Reading antibody swaps against a DinB superfamily protein

The target is a DinB superfamily protein from Bacteroidota, possibly a single domain of it. Its site spans helix, strand and loop, mixing acidic side chains with nonpolar patches. The binder is an antibody Fv, numbered sequentially along each chain.

Target sequence: MKRPALERLAQILHQVPAQLSAFSSEEWNTPYGPGKWNKKQVIGHLIDSAVNNHQRFVRIQFEDTPVIRYAQEEWNQYSYHRLQNERLLLQTWIAHNTFLLALLQQIPEAALERTGIGGEGKPFTLAYIVDDYVDHMEHHLKQIL

Starting antibody: VH: EVQLVESGGGLVQPGKSLKLSCEASGFTFNVAAMHWVRQAPGRGLESVAYISPFGDKSKYADAVKGRFTVSRDNAKNLLFLQMNILKSEDTAMYYCARRGNNRDYWGQGTMVTVSS VL: DIQMTQSPSSLPASLGDRVTINCQASQDIRNRVNWYQQKPGKAPKLLIYYANRLVDGVPSRFSGSGSGRDSSFTISSLESEDIGSYYCQQDFSLLRTFGPGTKLEIK

Predicted starting complex, target first:
Amino acid sequence: MKRPALERLAQILHQVPAQLSAFSSEEWNTPYGPGKWNKKQVIGHLIDSAVNNHQRFVRIQFEDTPVIRYAQEEWNQYSYHRLQNERLLLQTWIAHNTFLLALLQQIPEAALERTGIGGEGKPFTLAYIVDDYVDHMEHHLKQIL
Amino acid sequence: EVQLVESGGGLVQPGKSLKLSCEASGFTFNVAAMHWVRQAPGRGLESVAYISPFGDKSKYADAVKGRFTVSRDNAKNLLFLQMNILKSEDTAMYYCARRGNNRDYWGQGTMVTVSS
Amino acid sequence: DIQMTQSPSSLPASLGDRVTINCQASQDIRNRVNWYQQKPGKAPKLLIYYANRLVDGVPSRFSGSGSGRDSSFTISSLESEDIGSYYCQQDFSLLRTFGPGTKLEIK
Repeated sequence: MKRPALERLAQILHQVPAQLSAFSSEEWNTPYGPGKWNKKQVIGHLIDSAVNNHQRFVRIQFEDTPVIRYAQEEWNQYSYHRLQNERLLLQTWIAHNTFLLALLQQIPEAALERTGIGGEGKPFTLAYIVDDYVDHMEHHLKQIL
Repeated sequence: EVQLVESGGGLVQPGKSLKLSCEASGFTFNVAAMHWVRQAPGRGLESVAYISPFGDKSKYADAVKGRFTVSRDNAKNLLFLQMNILKSEDTAMYYCARRGNNRDYWGQGTMVTVSS
Repeated sequence: DIQMTQSPSSLPASLGDRVTINCQASQDIRNRVNWYQQKPGKAPKLLIYYANRLVDGVPSRFSGSGSGRDSSFTISSLESEDIGSYYCQQDFSLLRTFGPGTKLEIK
């Protein structure tokens, strides 16, 4: 069974940490554009995404089409990502996604066709949710690298 | 409650075509992967086809590849099996089945007899 | 396709017997094996899923085990209503495949 999204996630975890570690504290605190987040807020958002999608990756396998969504802006605001140390943010993001990669590699093909509901009552397969998770991560990383 | 009702079976000559339907109720159809399973008289169960919840992925048993097509109409809660180039070996009771979380649901079946 | 084999094909047994049916997959399917009971003229009924989990309402005399390629199904004390055919089935892949079945008969 080929899983291109997991290959992409593995490659991100192999390459991106060094690129992020190379930025100065000042660079971590500088927004990537007017009215945009800084790197702390972006990585923190990716941690929020990891936490909330971890629920989807596990619960979809044993619940019948669970509703799992979160208020992304409130999570970002009340997690205080701008006030966190950038090394802690980076270490958390790396560790959690390393764990998620191992978890996702174990999911059998039949489980990937199970469904969950996000946003506006629209169902998606677990396979789609995994692909979308990695797509979302790539999108945000492009903004700050 | 969950109900699956197959229809469209009957007697048909070899080489001809037949289309089976399965009407689903009692659950949200468009989030469920669906299966066709058949059983020849006096024989065991044999999976025929799989279709994903949104209809974008299908799988077939080797014995029917290229001859059978599974499809679904999620707006009407219908599952279909188009059977072309029928052979005597296709004679069987045909069931539609739904994979639930912790149980399966099966219809009563519809009999297809391929004989000259 | 993942091939499933099953033994024995026919199993005569007495009431109260402990009976065991074995199933083997052509590849590692982890614990993704299910067991079905079929009465004559009826659709199959799922008894056990993911090797060892009983469907709600299934009597506790039914049990299963398995990992990798090998699995088994056991009735601890056979009752008259247990007559029928039994099938293992893998659900590791999208197209699920069945074993050839075991016909359980009271002798």

Every structure and effect here is computed by modelling the interface, and none is measured. Each variant is compared with the parent sequence, meaning the best design so far.

Q: Heavy-chain Ser52 only grazes the target's Glu113. What does S52E do?

A: The predicted effect is negative, and no reliable pose emerges. A new carboxylate probably repels Glu113. The swap is dropped.

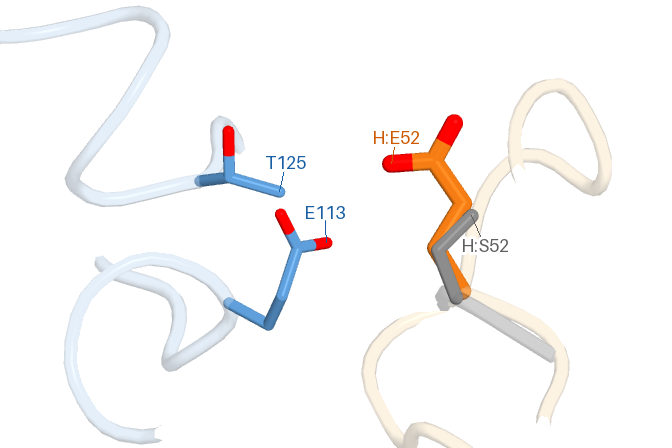
Heavy-chain S52E overlaid on the parent's pose near target Glu113 and Thr125, with the old side chain gray, the new one orange and target residues blue. Each close-up shows one of several predicted models, with close polar atoms joined by dashes; the text counts only contacts that most of the models share.

Q: Light-chain Arg30 packs against target Gln106 and hydrogen-bonds to its backbone, while light-chain Arg32 rests on target Pro108. How does R30T + R32E fare?

A: Predicted affinity falls, and the pose is uncertain. Glutamate may suit the nonpolar proline ring poorly, but the two swaps cannot be separated. Neither is kept.

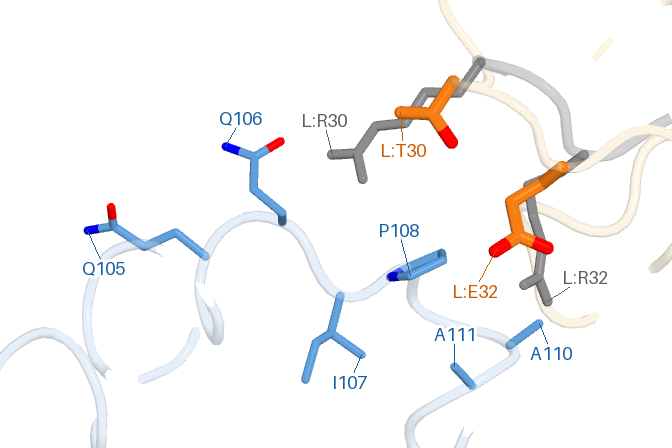
Light-chain R30T + R32E near target Gln106 and Pro108.

Q: What about R32Y alone, at that light-chain contact with target Pro108?

A: Computed binding goes up, and this becomes the parent sequence. Tyr32 still packs on Pro108, and an uncharged side chain probably suits that ring better. The gain comes despite lost contacts elsewhere, including light-chain Phe92's backbone hydrogen bond to target Ala110.

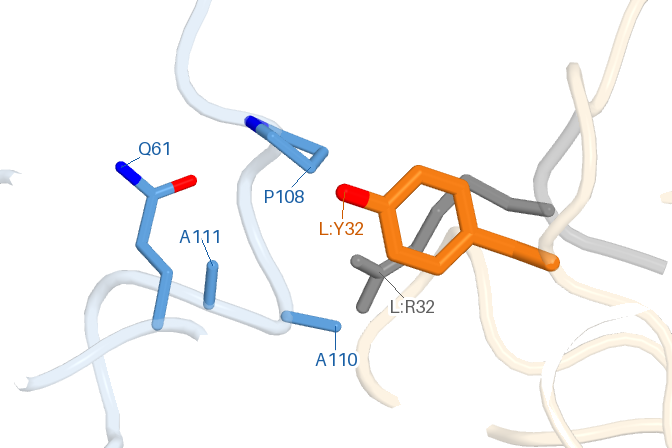
Light-chain R32Y near target Pro108 and Ala110.

Q: Heavy-chain Arg99 has no lasting target contact, and light-chain Phe92 lies against target Pro108. What follows from heavy-chain R99L + light-chain F92Y?

A: The pair is expected to help, and both are carried forward. Leu99 brushes target Glu113, while Tyr92 stays on Pro108 and forms backbone hydrogen bonds with target Glu109 and Ala110. Light-chain Arg96 replaces heavy-chain Lys57 as Glu113's salt-bridge partner, and heavy-chain Ala33 packs there too. The loops may seat better, though this variant cannot show which swap is responsible.

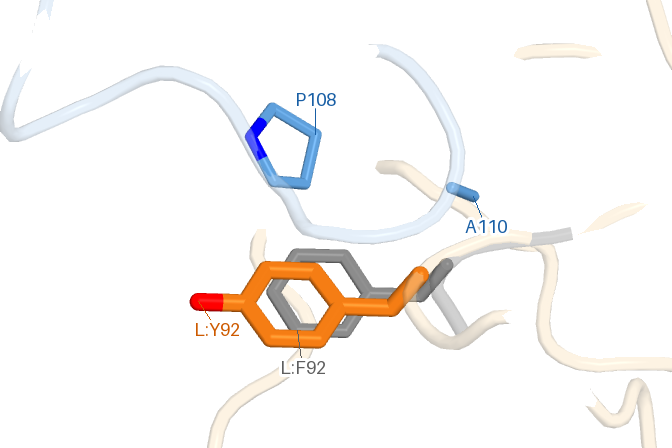
Light-chain F92Y near target Pro108 and Ala110.

Q: Light-chain Arg30 still hydrogen-bonds to the backbone of target Gln106. What happens with R30N?

A: Predicted affinity is about level, so the parent sequence stays. Asn30 only skims Gln106, suggesting that the bond contributes little.

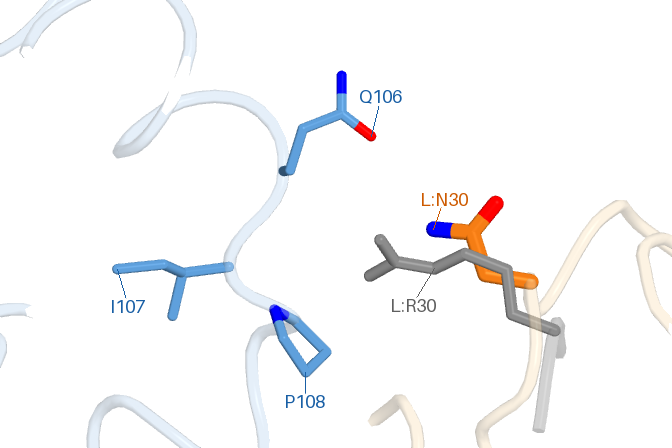
Light-chain R30N near target Gln106 and Pro108.

Q: Heavy-chain Arg103 forms a salt bridge with target Asp64. How does R103K compare?

A: Computed binding hardly moves, and the swap is not adopted. Lys103 keeps the charge but makes no stable contact, so this bridge seems dispensable.

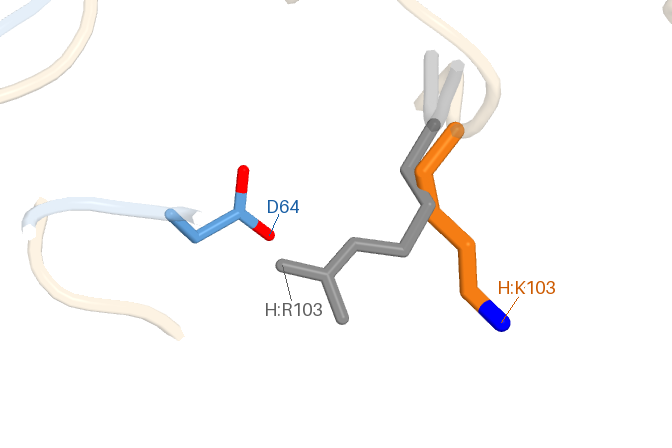
Heavy-chain R103K near target Asp64.

Q: Light-chain Arg96 forms a salt bridge with target Glu113. What does R96L do?

A: This variant is expected to be a weaker binder and is set aside. Leu96 has no steady contact, and Glu113 also loses heavy-chain Ala33's packing and Tyr50's hydrogen bond. Heavy-chain Lys57 takes over the bridge, apparently without making up the difference.

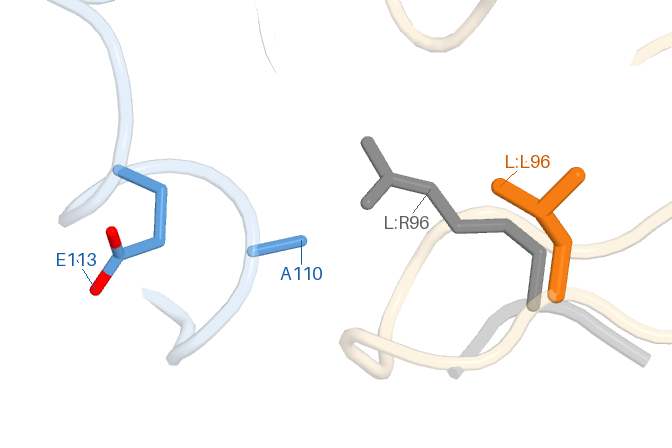
Light-chain R96L near target Ala110 and Glu113.

Q: Heavy-chain Arg98 grazes target Asp64. Light-chain Leu94 packs on target Glu109 and Glu113, and its backbone bonds to Glu109. What of heavy-chain R98L + light-chain L94E?

A: Predicted affinity falls sharply, with no dependable pose, and both are dropped. Placing an acid beside two glutamates is a plausible cause, although R98L may share the blame.

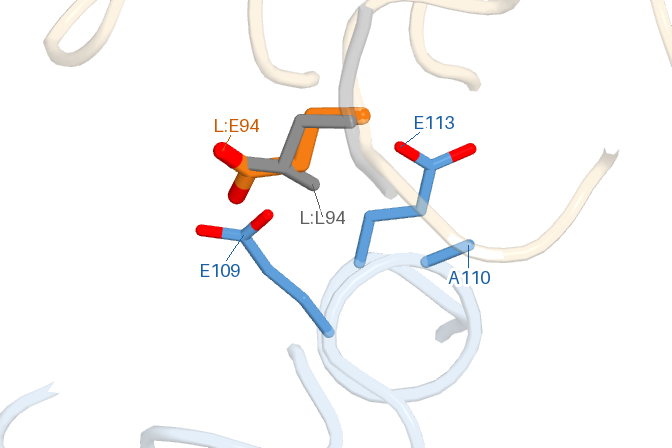
Light-chain L94E overlaid on the parent's pose near target Glu109 and Glu113.

Q: Light-chain Tyr32 packs on target Pro108. What is the effect of Y32I?

A: The predicted effect is neutral, and tyrosine stays. Ile32 packs on the same proline, so uncharged bulk seems to matter more than an aromatic ring.

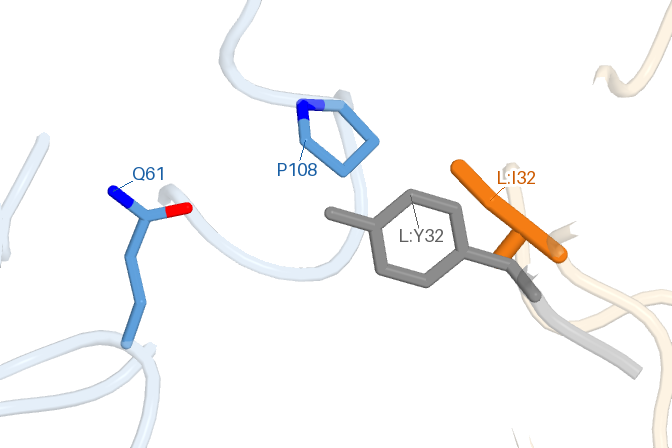
Light-chain Y32I near target Gln61 and Pro108.

Q: Heavy-chain Arg98 makes only glancing contact with target Asp64. How does R98N fare?

A: Computed binding is essentially unchanged, and the parent sequence stands. Asn98 has no regular contact. Target Glu113 trades light-chain Arg96 for heavy-chain Lys57 and loses heavy-chain Ala33 and Tyr50. A similar exchange accompanied the predicted drop with R96L, so these contacts alone do not explain both results.

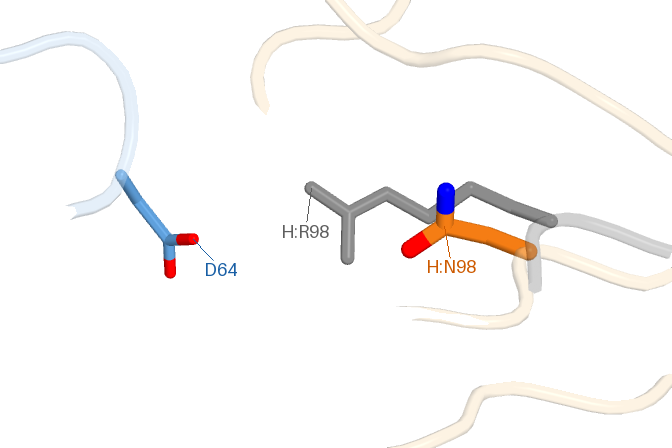
Heavy-chain R98N near target Asp64.

Q: Neither heavy-chain Asn30 nor Ala32 holds a target contact. What does N30S + A32Y do?

A: Predicted affinity rises, and both join the parent sequence. Ser30 remains out of contact, while Tyr32 packs against target Asp64 and hydrogen-bonds to it. Heavy-chain Asn101 also bonds to Asp64. Tyrosine's reach and hydroxyl offer a plausible explanation, but neither swap is tested alone.

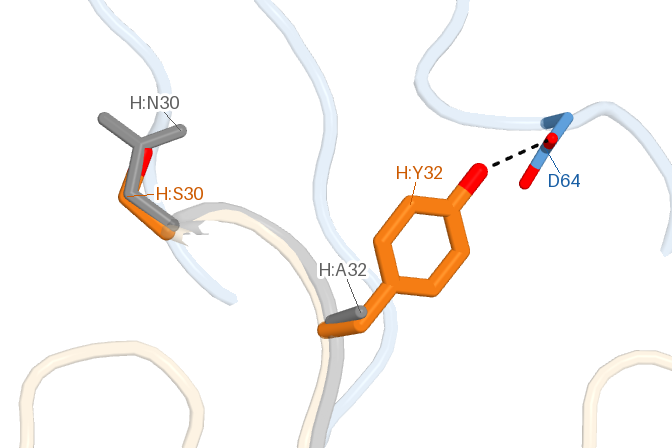
Heavy-chain N30S + A32Y near target Asp64.

Q: Light-chain Leu94 holds target Glu109 through packing and a backbone bond, and light-chain Arg96 pairs with target Glu113. What follows from L94S + R96L?

A: Computed binding goes down, so neither is kept. Ser94 preserves both Glu109 contacts, but Leu96 loses the salt bridge. New bridges from heavy-chain Lys57 to Glu113 and Lys59 to Glu109 do not compensate. Since R96L is predicted to hurt alone, it is the likelier cause.

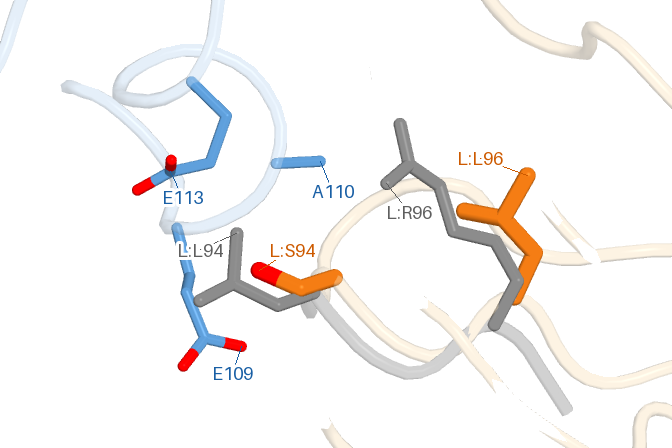
Light-chain L94S + R96L near target Glu109 and Glu113.

Q: Heavy-chain Phe54 lies across target Pro123, Phe124 and Thr125. What happens with F54G?

A: The swap is expected to hurt and is discarded. Gly54 makes no lasting contact and the pose shifts, breaking the hydrogen bonds from heavy-chain Val31 to target Thr115 and from heavy-chain Tyr32 to target Asp64. The phenyl ring probably anchors the antibody on this strand.

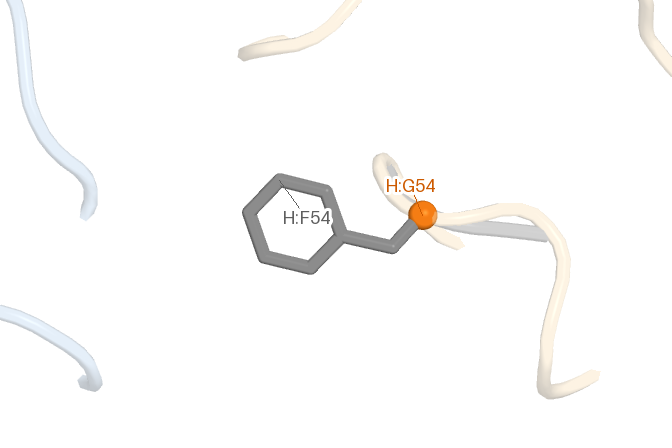
Heavy-chain F54G, with the old binder overlaid on the new pose and no target residue close enough to draw.

Q: Heavy-chain Pro53 packs on target Glu113, Thr115 and Thr125, and light-chain Asp91 brushes target Ala110. How does heavy-chain P53Q + light-chain D91L fare?

A: The predicted effect is strongly negative, the pose is unresolved, and both are rejected. Glutamine may fit poorly where compact proline sat, or losing Asp91 may disturb its loop; the pair leaves this open.

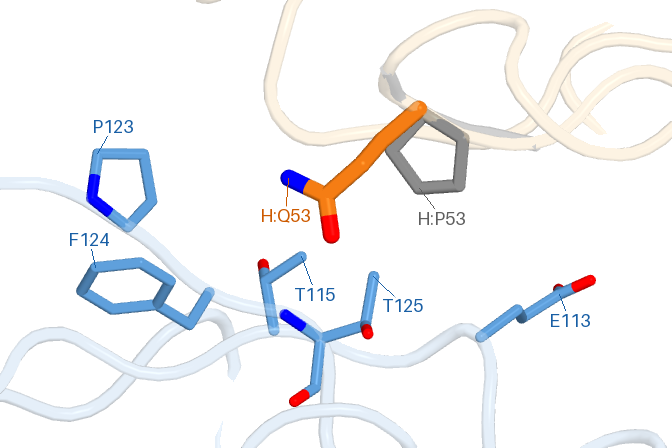
Heavy-chain P53Q overlaid on the parent's pose near target Glu113, Thr115 and Thr125.

Q: Light-chain Leu95 has no regular contact with the target. What does L95P do?

A: This variant is expected to be a stronger binder and becomes the parent sequence. Pro95 makes no steady contact either, but neighbouring Leu94 gains packing on target Ala110, and heavy-chain Lys59 bridges to target Glu109. Proline restricts the backbone, so it may hold the loop in a favorable shape.

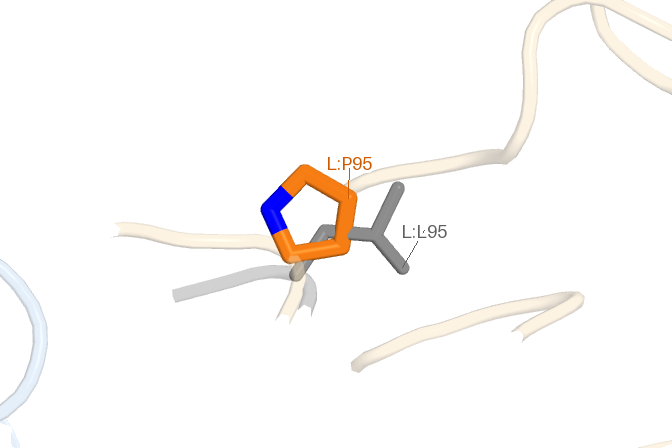
Light-chain L95P, with no target residue close enough to draw.

Q: Heavy-chain Leu99 lightly touches target Glu113. What comes of the reversion L99R?

A: Computed binding goes down steeply, and leucine stays. Arg99 forms no stable contact, even with Glu113. Heavy-chain Val31, Ala33 and Phe54 lose packing on target Thr115, Glu113 and Phe124, respectively. A long, charged side chain probably disturbs how the loops sit, which suggests R99L contributed to the earlier paired gain.

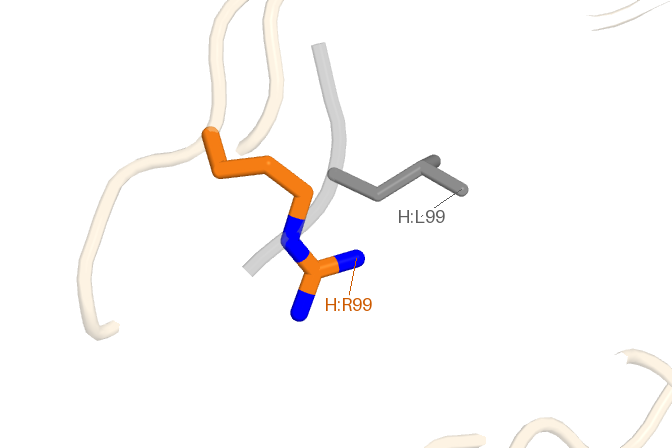
Heavy-chain L99R, with no target residue close enough to draw.

Q: Light-chain Tyr92 packs on target Pro108 and makes backbone bonds to target Glu109 and Ala110, both grazed by light-chain Ser93. What about Y92F + S93L?

A: Predicted affinity holds steady, so the parent sequence remains. Phe92 and Leu93 reproduce the old contacts, and light-chain Arg96 adds a bond to Ala110's backbone. The tyrosine hydroxyl appears unnecessary here.

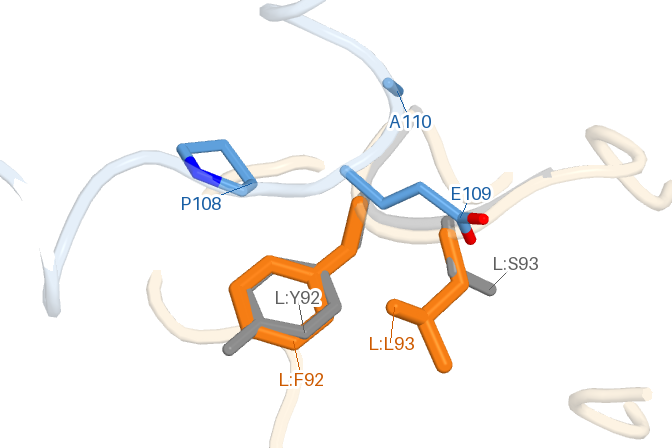
Light-chain Y92F + S93L near target Pro108, Glu109 and Ala110.

The best design overall carries heavy-chain N30S + A32Y + R99L and light-chain R32Y + F92Y + L95P. It is predicted to bind far better than the start, with a confidently modelled interface.

Final antibody: VH: EVQLVESGGGLVQPGKSLKLSCEASGFTFSVYAMHWVRQAPGRGLESVAYISPFGDKSKYADAVKGRFTVSRDNAKNLLFLQMNILKSEDTAMYYCARLGNNRDYWGQGTMVTVSS VL: DIQMTQSPSSLPASLGDRVTINCQASQDIRNYVNWYQQKPGKAPKLLIYYANRLVDGVPSRFSGSGSGRDSSFTISSLESEDIGSYYCQQDYSLPRTFGPGTKLEIK

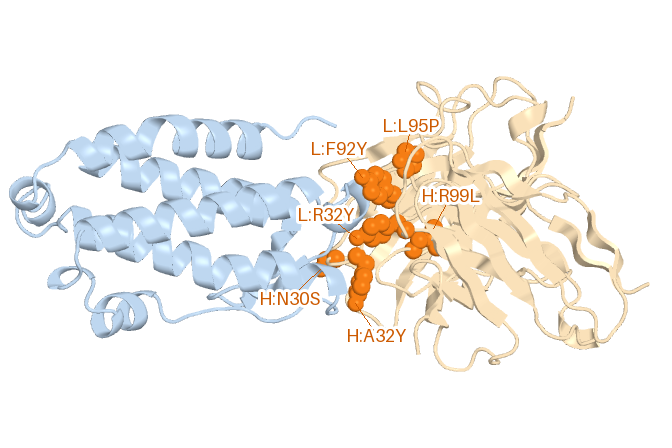
The final complex, with the target pale blue, the binder pale orange and side chains that differ from the start as orange spheres.

The predictions favor covering the target's nonpolar patches with uncharged side chains: tyrosine or isoleucine at light-chain 32 and an aromatic ring at light-chain 92 for Pro108, and heavy-chain Phe54 for Pro123 through Thr125. Heavy-chain Val31 and Pro53 pack beside it on target Thr115.

For the target's acids, they favor complementary partners: light-chain Arg96 and heavy-chain Tyr50 at Glu113, heavy-chain Lys59 at Glu109, and heavy-chain Tyr32 at Asp64. Backbone bonds from light-chain 92 and 94 secure target Glu109 and Ala110. Heavy-chain Leu99 and light-chain Pro95 seem to help by shaping the loops, while light-chain 30 and heavy-chain 98 and 103 tolerate some change.

The predictions argue against adding acids near target Glu109 and Glu113, stripping away heavy-chain Phe54's ring, replacing light-chain Arg96 with leucine, or putting arginine at heavy-chain 99.